# A nanobody against a Neisseriaceae oxidoreductase-like domain

The target, from an oxidoreductase-like domain-containing protein of Neisseriaceae: MDTTLKTKAEALLGEPLLNDPVRPESWECCGSDCGDACIQTIYRDEKARYDAQQKKLQSLNLSEGG

The starting binder, a 124-residue nanobody: QVQLQESGGGLVQPGSSLRLSCAASGFTSDDYIEYWVRQAPGKGPEWVSSIRADSGRINYATSVKGRFSISRDNPSKTLYLQMNSLRPEDSAVYYCARYDYVEDDGNSTFKRYRGQGTQVTVSS

A model of the two together, with the target as the first chain:
Amino acid sequence: MDTTLKTKAEALLGEPLLNDPVRPESWECCGSDCGDACIQTIYRDEKARYDAQQKKLQSLNLSEGG
Amino acid sequence: QVQLQESGGGLVQPGSSLRLSCAASGFTSDDYIEYWVRQAPGKGPEWVSSIRADSGRINYATSVKGRFSISRDNPSKTLYLQMNSLRPEDSAVYYCARYDYVEDDGNSTFKRYRGQGTQVTVSS
């Protein structure tokens, strides 16, 4: 996404653009949702934010040129 | 540039204690997880303990709970692992690691970082 299109997208969303978060390995914590201190909990939350933002971007038709 | 630097490993007898340190530099986020993983020769990596910087919440692997204690000194940006009642099966390279919010390719994302490791050997 070029800088001009990124600036427009961020203005319409009201938030910065996200990249797909790096997925942790299954062994990098207890292997399940063991609370706030588990790397998988942060990943799950950030993945949900990224996916929701991608759906909003599709509804704005920015990736299709409008 | 970001860096994690472990120290404090060594050769000790069973039942001894060691304290590992991990100095973090170049990171700017307030919400991240710092954690310890270890890897013994010929084995897969094993998670040991985590601390969340924002909440202070802590988790331990069952194999170390009650013997190891993770802590962080926020002013010095240093993570610690206090290891008590060490056993031969605790022998491994210990890595400190961090999952942190950074800019990547102009956007924001969470990424993993890991230090170079420090060797802990527990042998009689």

The site on the target is mostly loop. One stretch runs from Leu17 to Glu25, the next includes Trp27 and Glu28, and another carries Cys34, Asp36, Ala37 and Cys38. Alongside lie the helical residues Ile39, Ile42, Tyr43, Glu46 and Arg49. Numbering is sequential along each chain and follows no antibody scheme.

All structures and outcomes here are predictions, with no experiment behind them. Each mutant is built on and compared with the template, meaning the best design so far.

## CDR1 and the CDR3 contacts

What do Tyr35His and Thr109Tyr together do to complex formation? It is predicted to be disfavoured, so the starting design remains the template.

In the template, CDR1's Tyr35 hydrogen-bonds to target Glu28 and rests against target Ile39, while CDR3's Thr109 touches target Asn19. The mutant has no reliable modelled pose. Histidine may be too short at 35, or tyrosine too bulky at 109, but this pair cannot separate the two.

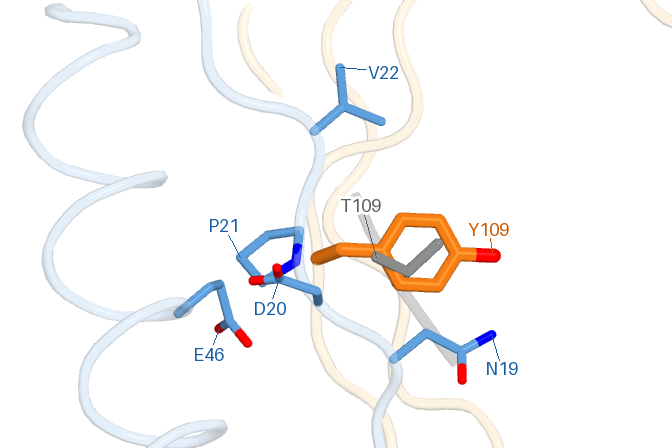
Thr109Tyr laid onto the template's pose near target Asn19 to Val22, with the old side chain gray, the new one orange and target residues blue. In every panel, a dashed line is a polar contact in that particular model; the text follows the consensus of the predictions, so the two can differ.

Assume Ile33Leu is introduced. Is binding predicted to drop? No, it is predicted to rise, and this mutant becomes the template.

Ile33 in CDR1 lies against target Ala37, Cys38 and Ile42. Leucine keeps the first and last but exchanges Cys38 for Ile39, and binder Ser50 gains a hydrogen bond to the backbone of target Ala37. The two side chains are equal in size, but leucine branches farther from the backbone, which probably fits this nonpolar junction of loop and helix better.

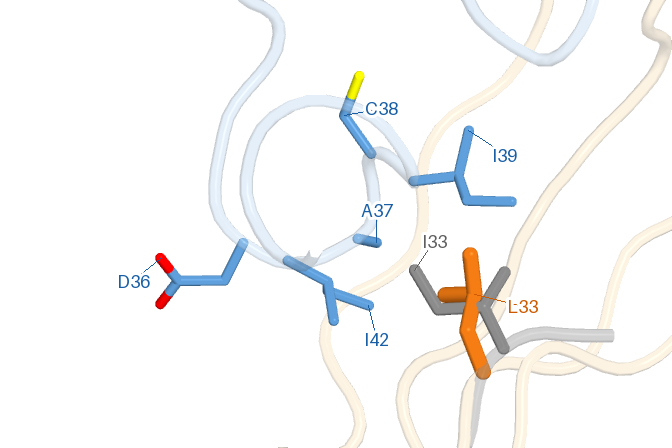
Ile33Leu beside target Ala37, Cys38, Ile39 and Ile42.

Does Arg112Tyr impair binding? Yes, predicted binding is impaired, and the template keeps arginine.

Arg112 in CDR3 forms a salt bridge with target Glu28 and touches target Ile39. Tyrosine lies against target Val22 and Pro24 instead. New hydrogen bonds appear elsewhere, from binder Tyr101 to target Glu46 and from binder Thr109 to target Asn19, but they apparently do not repay the loss of the charge pair.

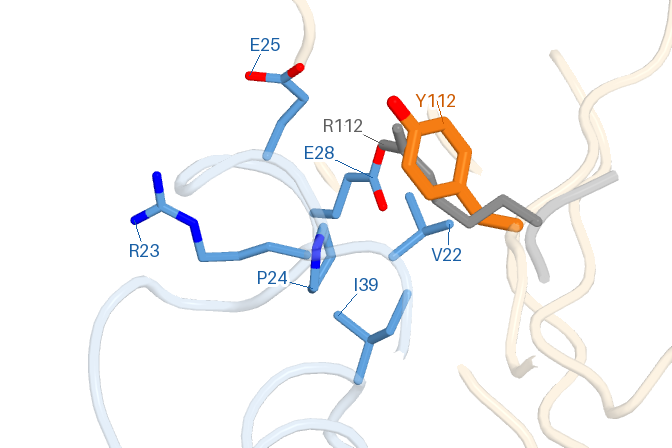
Arg112Tyr with target Val22, Pro24, Glu28 and Ile39.

Following Ser50Met and Tyr101Met, how does the binder compare with the template? It is predicted to bind worse, and neither mutation is kept.

In CDR2, Met50 still touches target Ala37 but lacks serine's hydrogen bond to its backbone. In CDR3, methionine at 101 only grazes target Leu18, Glu46 and Arg49, as tyrosine does. Binder Leu33 also loses contact with target Ala37, and binder Asn59 loses its hydrogen bond to target Cys34. This suggests crowding around position 50, though both mutations could contribute.

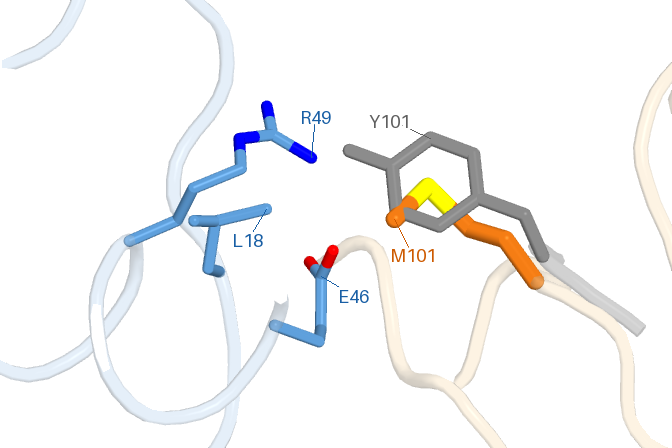
Tyr101Met near target Leu18, Glu46 and Arg49.

Is binding lower or higher after Tyr99Arg and Tyr101Asn? Far lower, by prediction, so the template stands.

Tyr99 in CDR3 joins two parts of the target: it hydrogen-bonds to the Val22 backbone and nestles against Ile39, Ile42 and Tyr43. Binder Tyr101 is peripheral. The mutant cannot be placed with confidence, and a plausible cause is that arginine brings a charge to a hydrophobic surface suited to a ring.

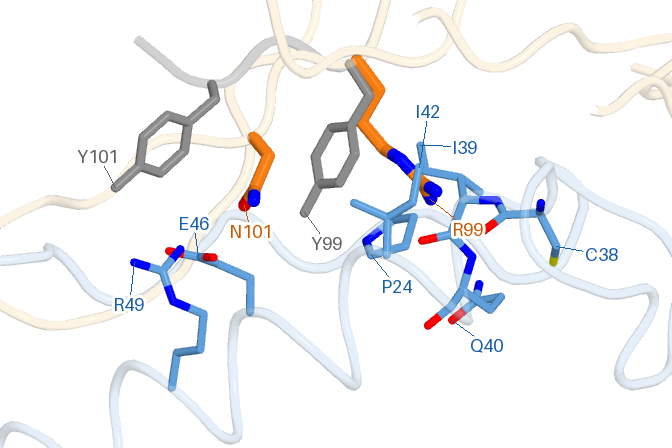
Tyr99Arg and Tyr101Asn laid onto the template's pose, with target Pro24, Ile39, Ile42, Glu46 and Arg49.

What is the effect of Tyr35His alone on complex formation? The complex is predicted to be disfavoured, and tyrosine stays.

Binder Tyr35 hydrogen-bonds to target Glu28 and presses against both it and Ile39, whereas histidine scarcely reaches Glu28. Binder Tyr99 picks up a hydrogen bond to that glutamate and a contact with target Pro24, but leaves target Ile42. The single mutation shows that position 35 matters in its own right, probably through tyrosine's length and hydroxyl group.

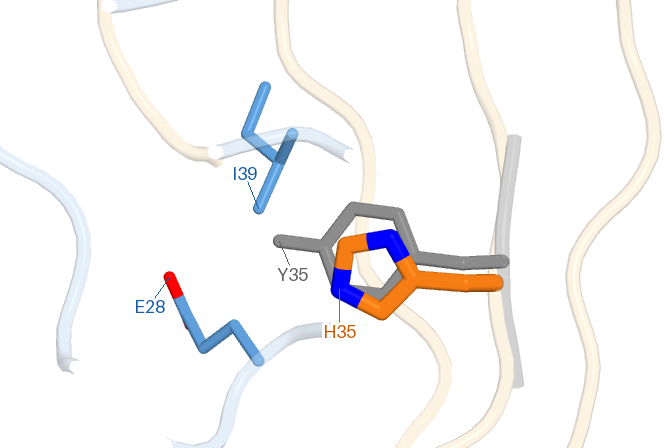
Tyr35His beside target Glu28 and Ile39.

## The CDR2 edge and the central tyrosines

Suppose Arg57Gly is introduced. Is binding expected to drop? No, it is expected to stay about level, and the template is unchanged.

Arg57 in CDR2 lies on target Asp36 and Ala37 and forms a salt bridge with the aspartate. Glycine hardly touches either. Meanwhile the hydrogen bond to the target's Ala37 backbone passes from binder Ser50 to binder Asn59. This salt bridge seems to be worth little, perhaps because water competes well for its charges.

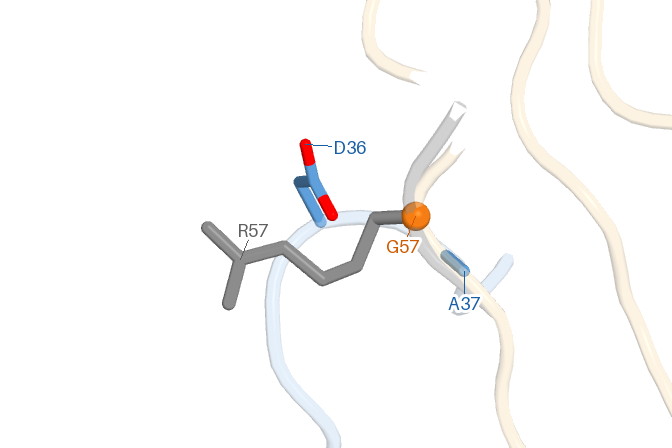
Arg57Gly next to target Asp36 and Ala37.

Do Tyr99Asn and Tyr101Phe impair binding? Yes, the predicted loss is large, and both are discarded.

No dependable pose emerges. Phenylalanine removes only a hydroxyl from binder position 101, which merely skirts the target. Asparagine at binder position 99 is probably too small and polar to cover target Ile39, Ile42 and Tyr43 while reaching the Val22 backbone. Both mutants lacking Tyr99 fare very badly, which implicates it, although each also changes position 101.

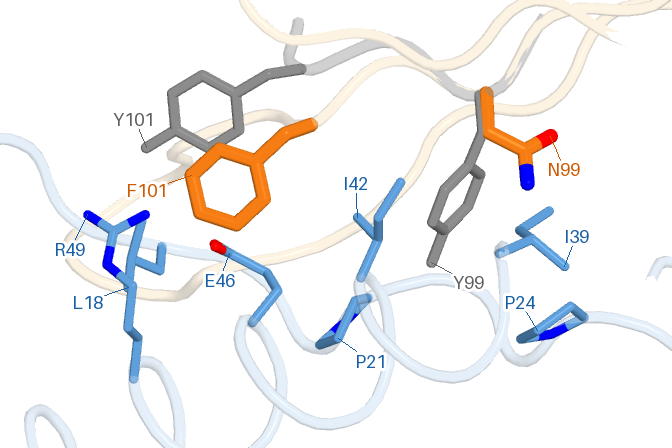
Tyr99Asn and Tyr101Phe laid onto the template's pose, with target Pro21, Pro24, Ile39, Ile42 and Glu46.

With Tyr35His and Ser108Pro, how does the mutant compare with the template? Its computed binding is worse, so it is set aside.

In the template, CDR3's Ser108 pairs backbone to backbone with target Leu17 and Asn19. Proline has no amide hydrogen to donate and could disturb that pairing. However, the mutant's pose is uncertain, and Tyr35His, which gives up the hydrogen bond to target Glu28, is unfavourable by itself. The proline's share remains unknown.

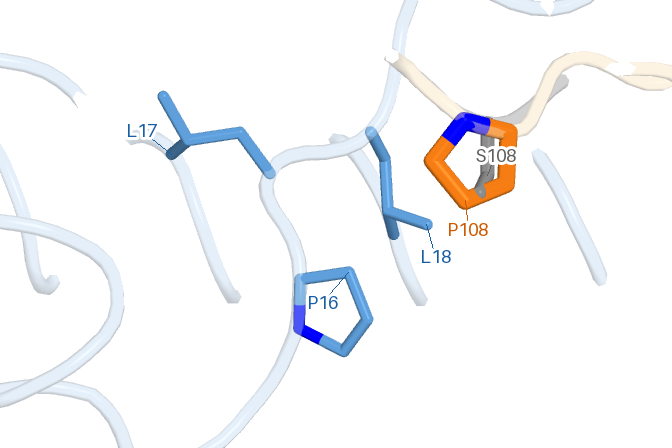
Ser108Pro alongside target Pro16, Leu17 and Leu18.

Is predicted binding lower or higher after Leu33Ile and Tyr35His? Much lower, and the template holds.

Binder Leu33 and Tyr35 both touch target Ile39, and each is favoured over its replacement when compared singly. The double mutant yields no trustworthy pose. Weakening both CDR1 contacts at once probably leaves too little hold on target Ile39 and Glu28.

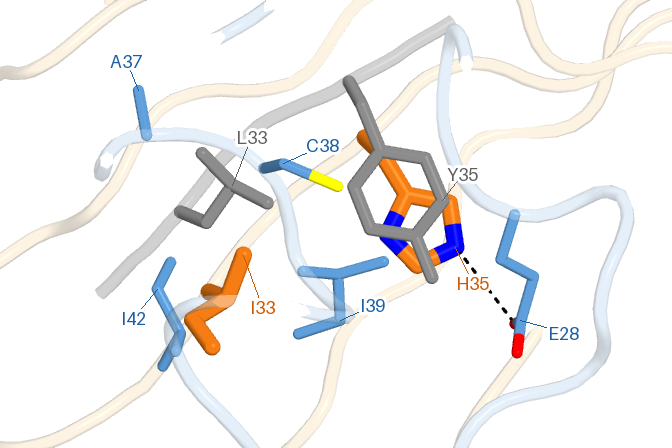
Leu33Ile and Tyr35His with target Glu28, Ala37, Cys38, Ile39 and Ile42.

How do Arg57Gly and Tyr101Met affect complex formation? They are predicted to leave it essentially unaffected, and neither is carried forward.

Binder Gly57 again gives up the salt bridge to target Asp36, and binder Met101, like tyrosine, only brushes target Leu18, Glu46 and Arg49. Since adding Tyr101Met to Arg57Gly makes little difference, Ser50Met becomes the likelier cause of the earlier loss in which Tyr101Met also features.

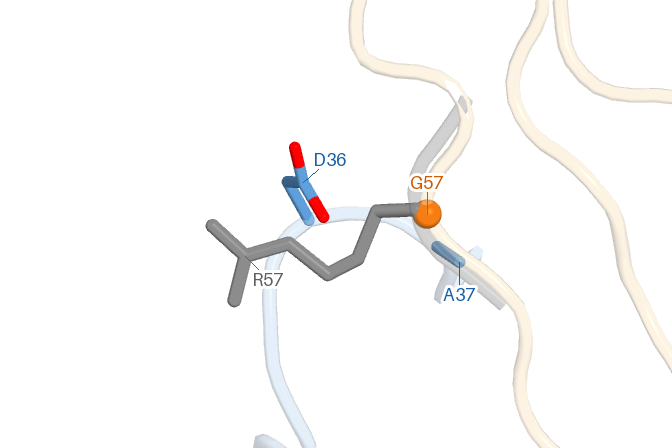
Arg57Gly with target Asp36 and Ala37.

## Around target Glu28 and the cysteine-bearing loop

Assume Asp54Lys and Arg112Glu are introduced. Is binding predicted to drop? Yes, it is, and the template stays.

Asp54 in CDR2 has no consistent contact with the target, while binder Arg112 pairs with target Glu28. Glutamate at 112 would turn that attraction into repulsion. This is the likelier explanation, but the mutant has no settled pose, and an effect of the new lysine cannot be excluded.

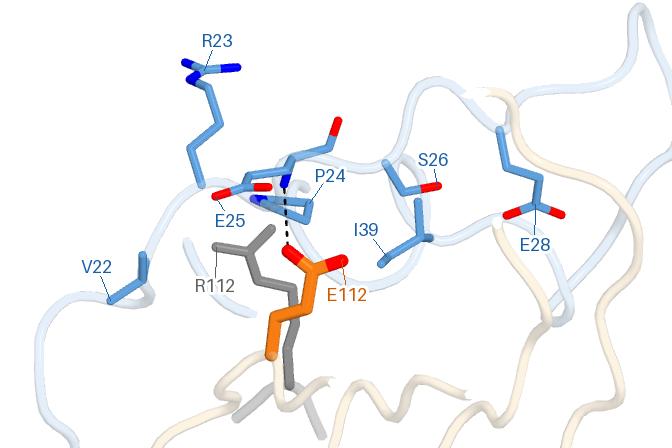
Arg112Glu near target Val22, Pro24, Glu25, Glu28 and Ile39.

Do Asn59Gly and Arg112Asp impair binding? Yes, modelled binding is impaired, so neither is adopted.

Asn59 in CDR2 touches target Cys34 and hydrogen-bonds to its backbone, and glycine has no side chain to offer in its place. Aspartate at binder position 112 again sets a negative charge near target Glu28. With no reliable pose, either mutation may be responsible, though the result fits a preference for positive charge at 112.

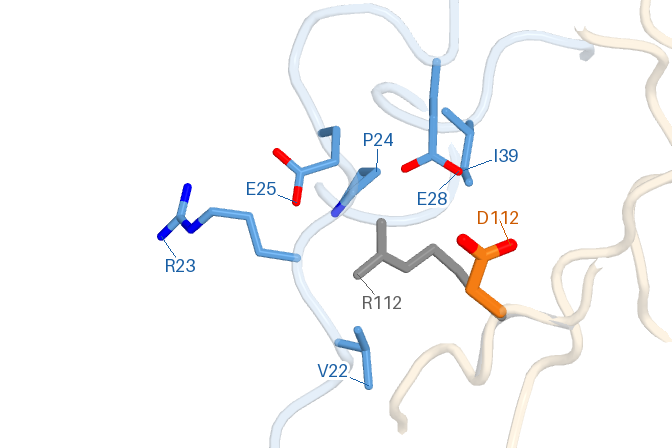
Arg112Asp laid onto the template's pose, near target Val22, Pro24, Glu25 and Glu28.

Following Asn59Ile and Phe110Met, how does the binder compare with the template? It is predicted to bind far better and becomes the new template.

Binder Ile59 leaves target Cys34 to lie against Ala37 and Cys38, while binder Ser50 loses its hold on Ala37. In CDR3, Met110 keeps target Glu46, trades Ile42 for Pro21 and pairs with the Val22 backbone. Binder Tyr101 gains hydrogen bonds to target Glu46 and Arg49, as does binder Thr109 to target Asn19. Nonpolar packing at 59 may suit this loop better than a hydrogen bond, but the gain belongs to the pair.

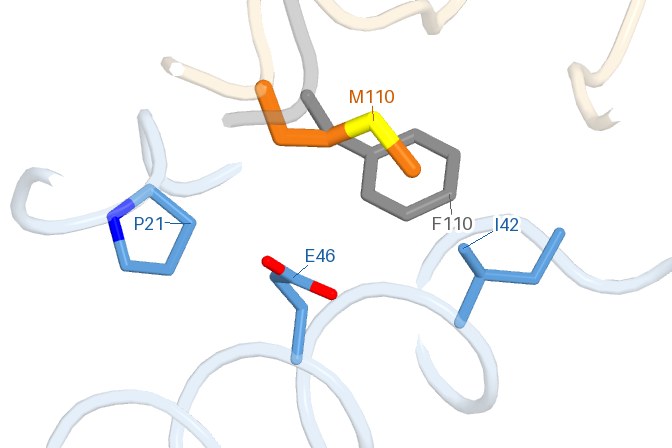
Phe110Met among target Pro21, Ile42 and Glu46.

Is binding lower or higher after Ser50Tyr and Thr109Gln? It is predicted to be far lower, and the template is retained.

Binder Ser50 now only skims target Ala37, and binder Thr109 hydrogen-bonds to target Asn19. The mutant cannot be positioned reliably. A residue with little contact may still have little room, and tyrosine could crowd position 50 as methionine seems to. Glutamine at 109 may add a cost of its own.

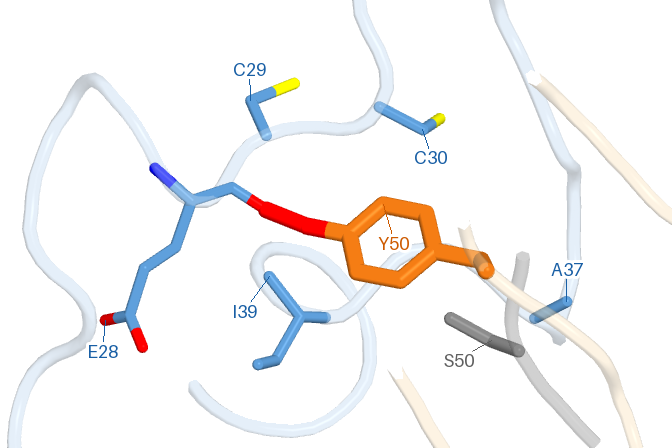
Ser50Tyr with target Glu28, Cys29, Cys30, Ala37 and Ile39.

What do Met110Phe and Arg112Lys do to complex formation? It is predicted to be favoured, and both mutations enter the template.

Binder Phe110 moves from target Pro21 back to Ile42, keeping Glu46 and the backbone pairing with Val22. Binder Lys112 preserves the salt bridge to target Glu28 but rests on Val22, where arginine touches Pro24 and Ile39. Binder Tyr99 gains packing against target Val22, while binder Tyr101 loses its hydrogen bonds. Neither mutation can take the credit alone. Methionine at 110 is evidently dispensable, however, which points to Ile59 as a source of the earlier gain.

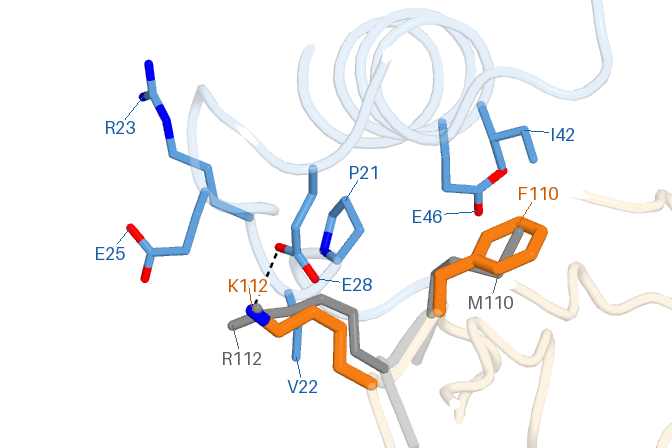
Arg112Lys and Met110Phe with target Pro21, Val22, Glu28, Ile42 and Glu46.

## The whole interface

This last template is the best design overall. It carries Ile33Leu, Asn59Ile and Arg112Lys, has a confidently modelled interface, and is predicted to bind far better than the start.

Its sequence: QVQLQESGGGLVQPGSSLRLSCAASGFTSDDYLEYWVRQAPGKGPEWVSSIRADSGRIIYATSVKGRFSISRDNPSKTLYLQMNSLRPEDSAVYYCARYDYVEDDGNSTFKKYRGQGTQVTVSS

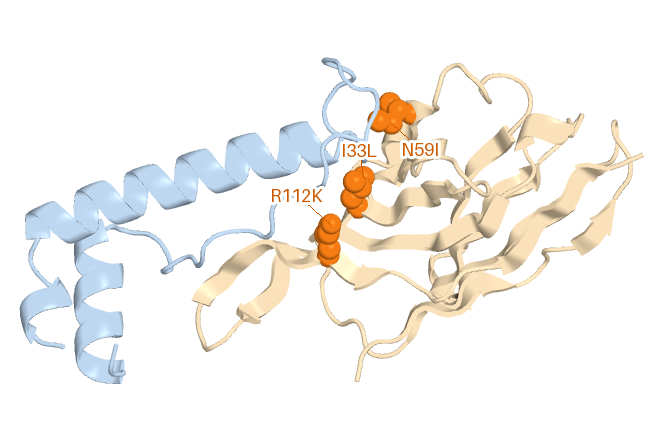
The final complex, with the target pale blue, the binder pale orange and the side chains that differ from the start as orange spheres.

The predictions favour a binder that covers the target's nonpolar patch from Ala37 to Tyr43, using leucine at 33, tyrosine at 99 and probably isoleucine at 59. They also favour meeting target Glu28 with both a hydrogen bond from Tyr35 and a positive side chain at 112, lysine in the best design.

Around this core, the CDR3 backbone pairs with target Leu17, Asn19 and Val22, and binder Phe110 rests on target Ile42 and Glu46. Framework residues Val37, Pro45 and Trp47 cover target Trp27 to Cys30, although no mutant tests them. Binder positions 57 and 101 look more forgiving, accepting glycine and methionine respectively.

The predictions count against histidine at binder position 35 and against losing the positive charge at 112. On the evidence of paired mutations, it also seems best to avoid charged or small polar replacements for Tyr99, and to keep position 50 small.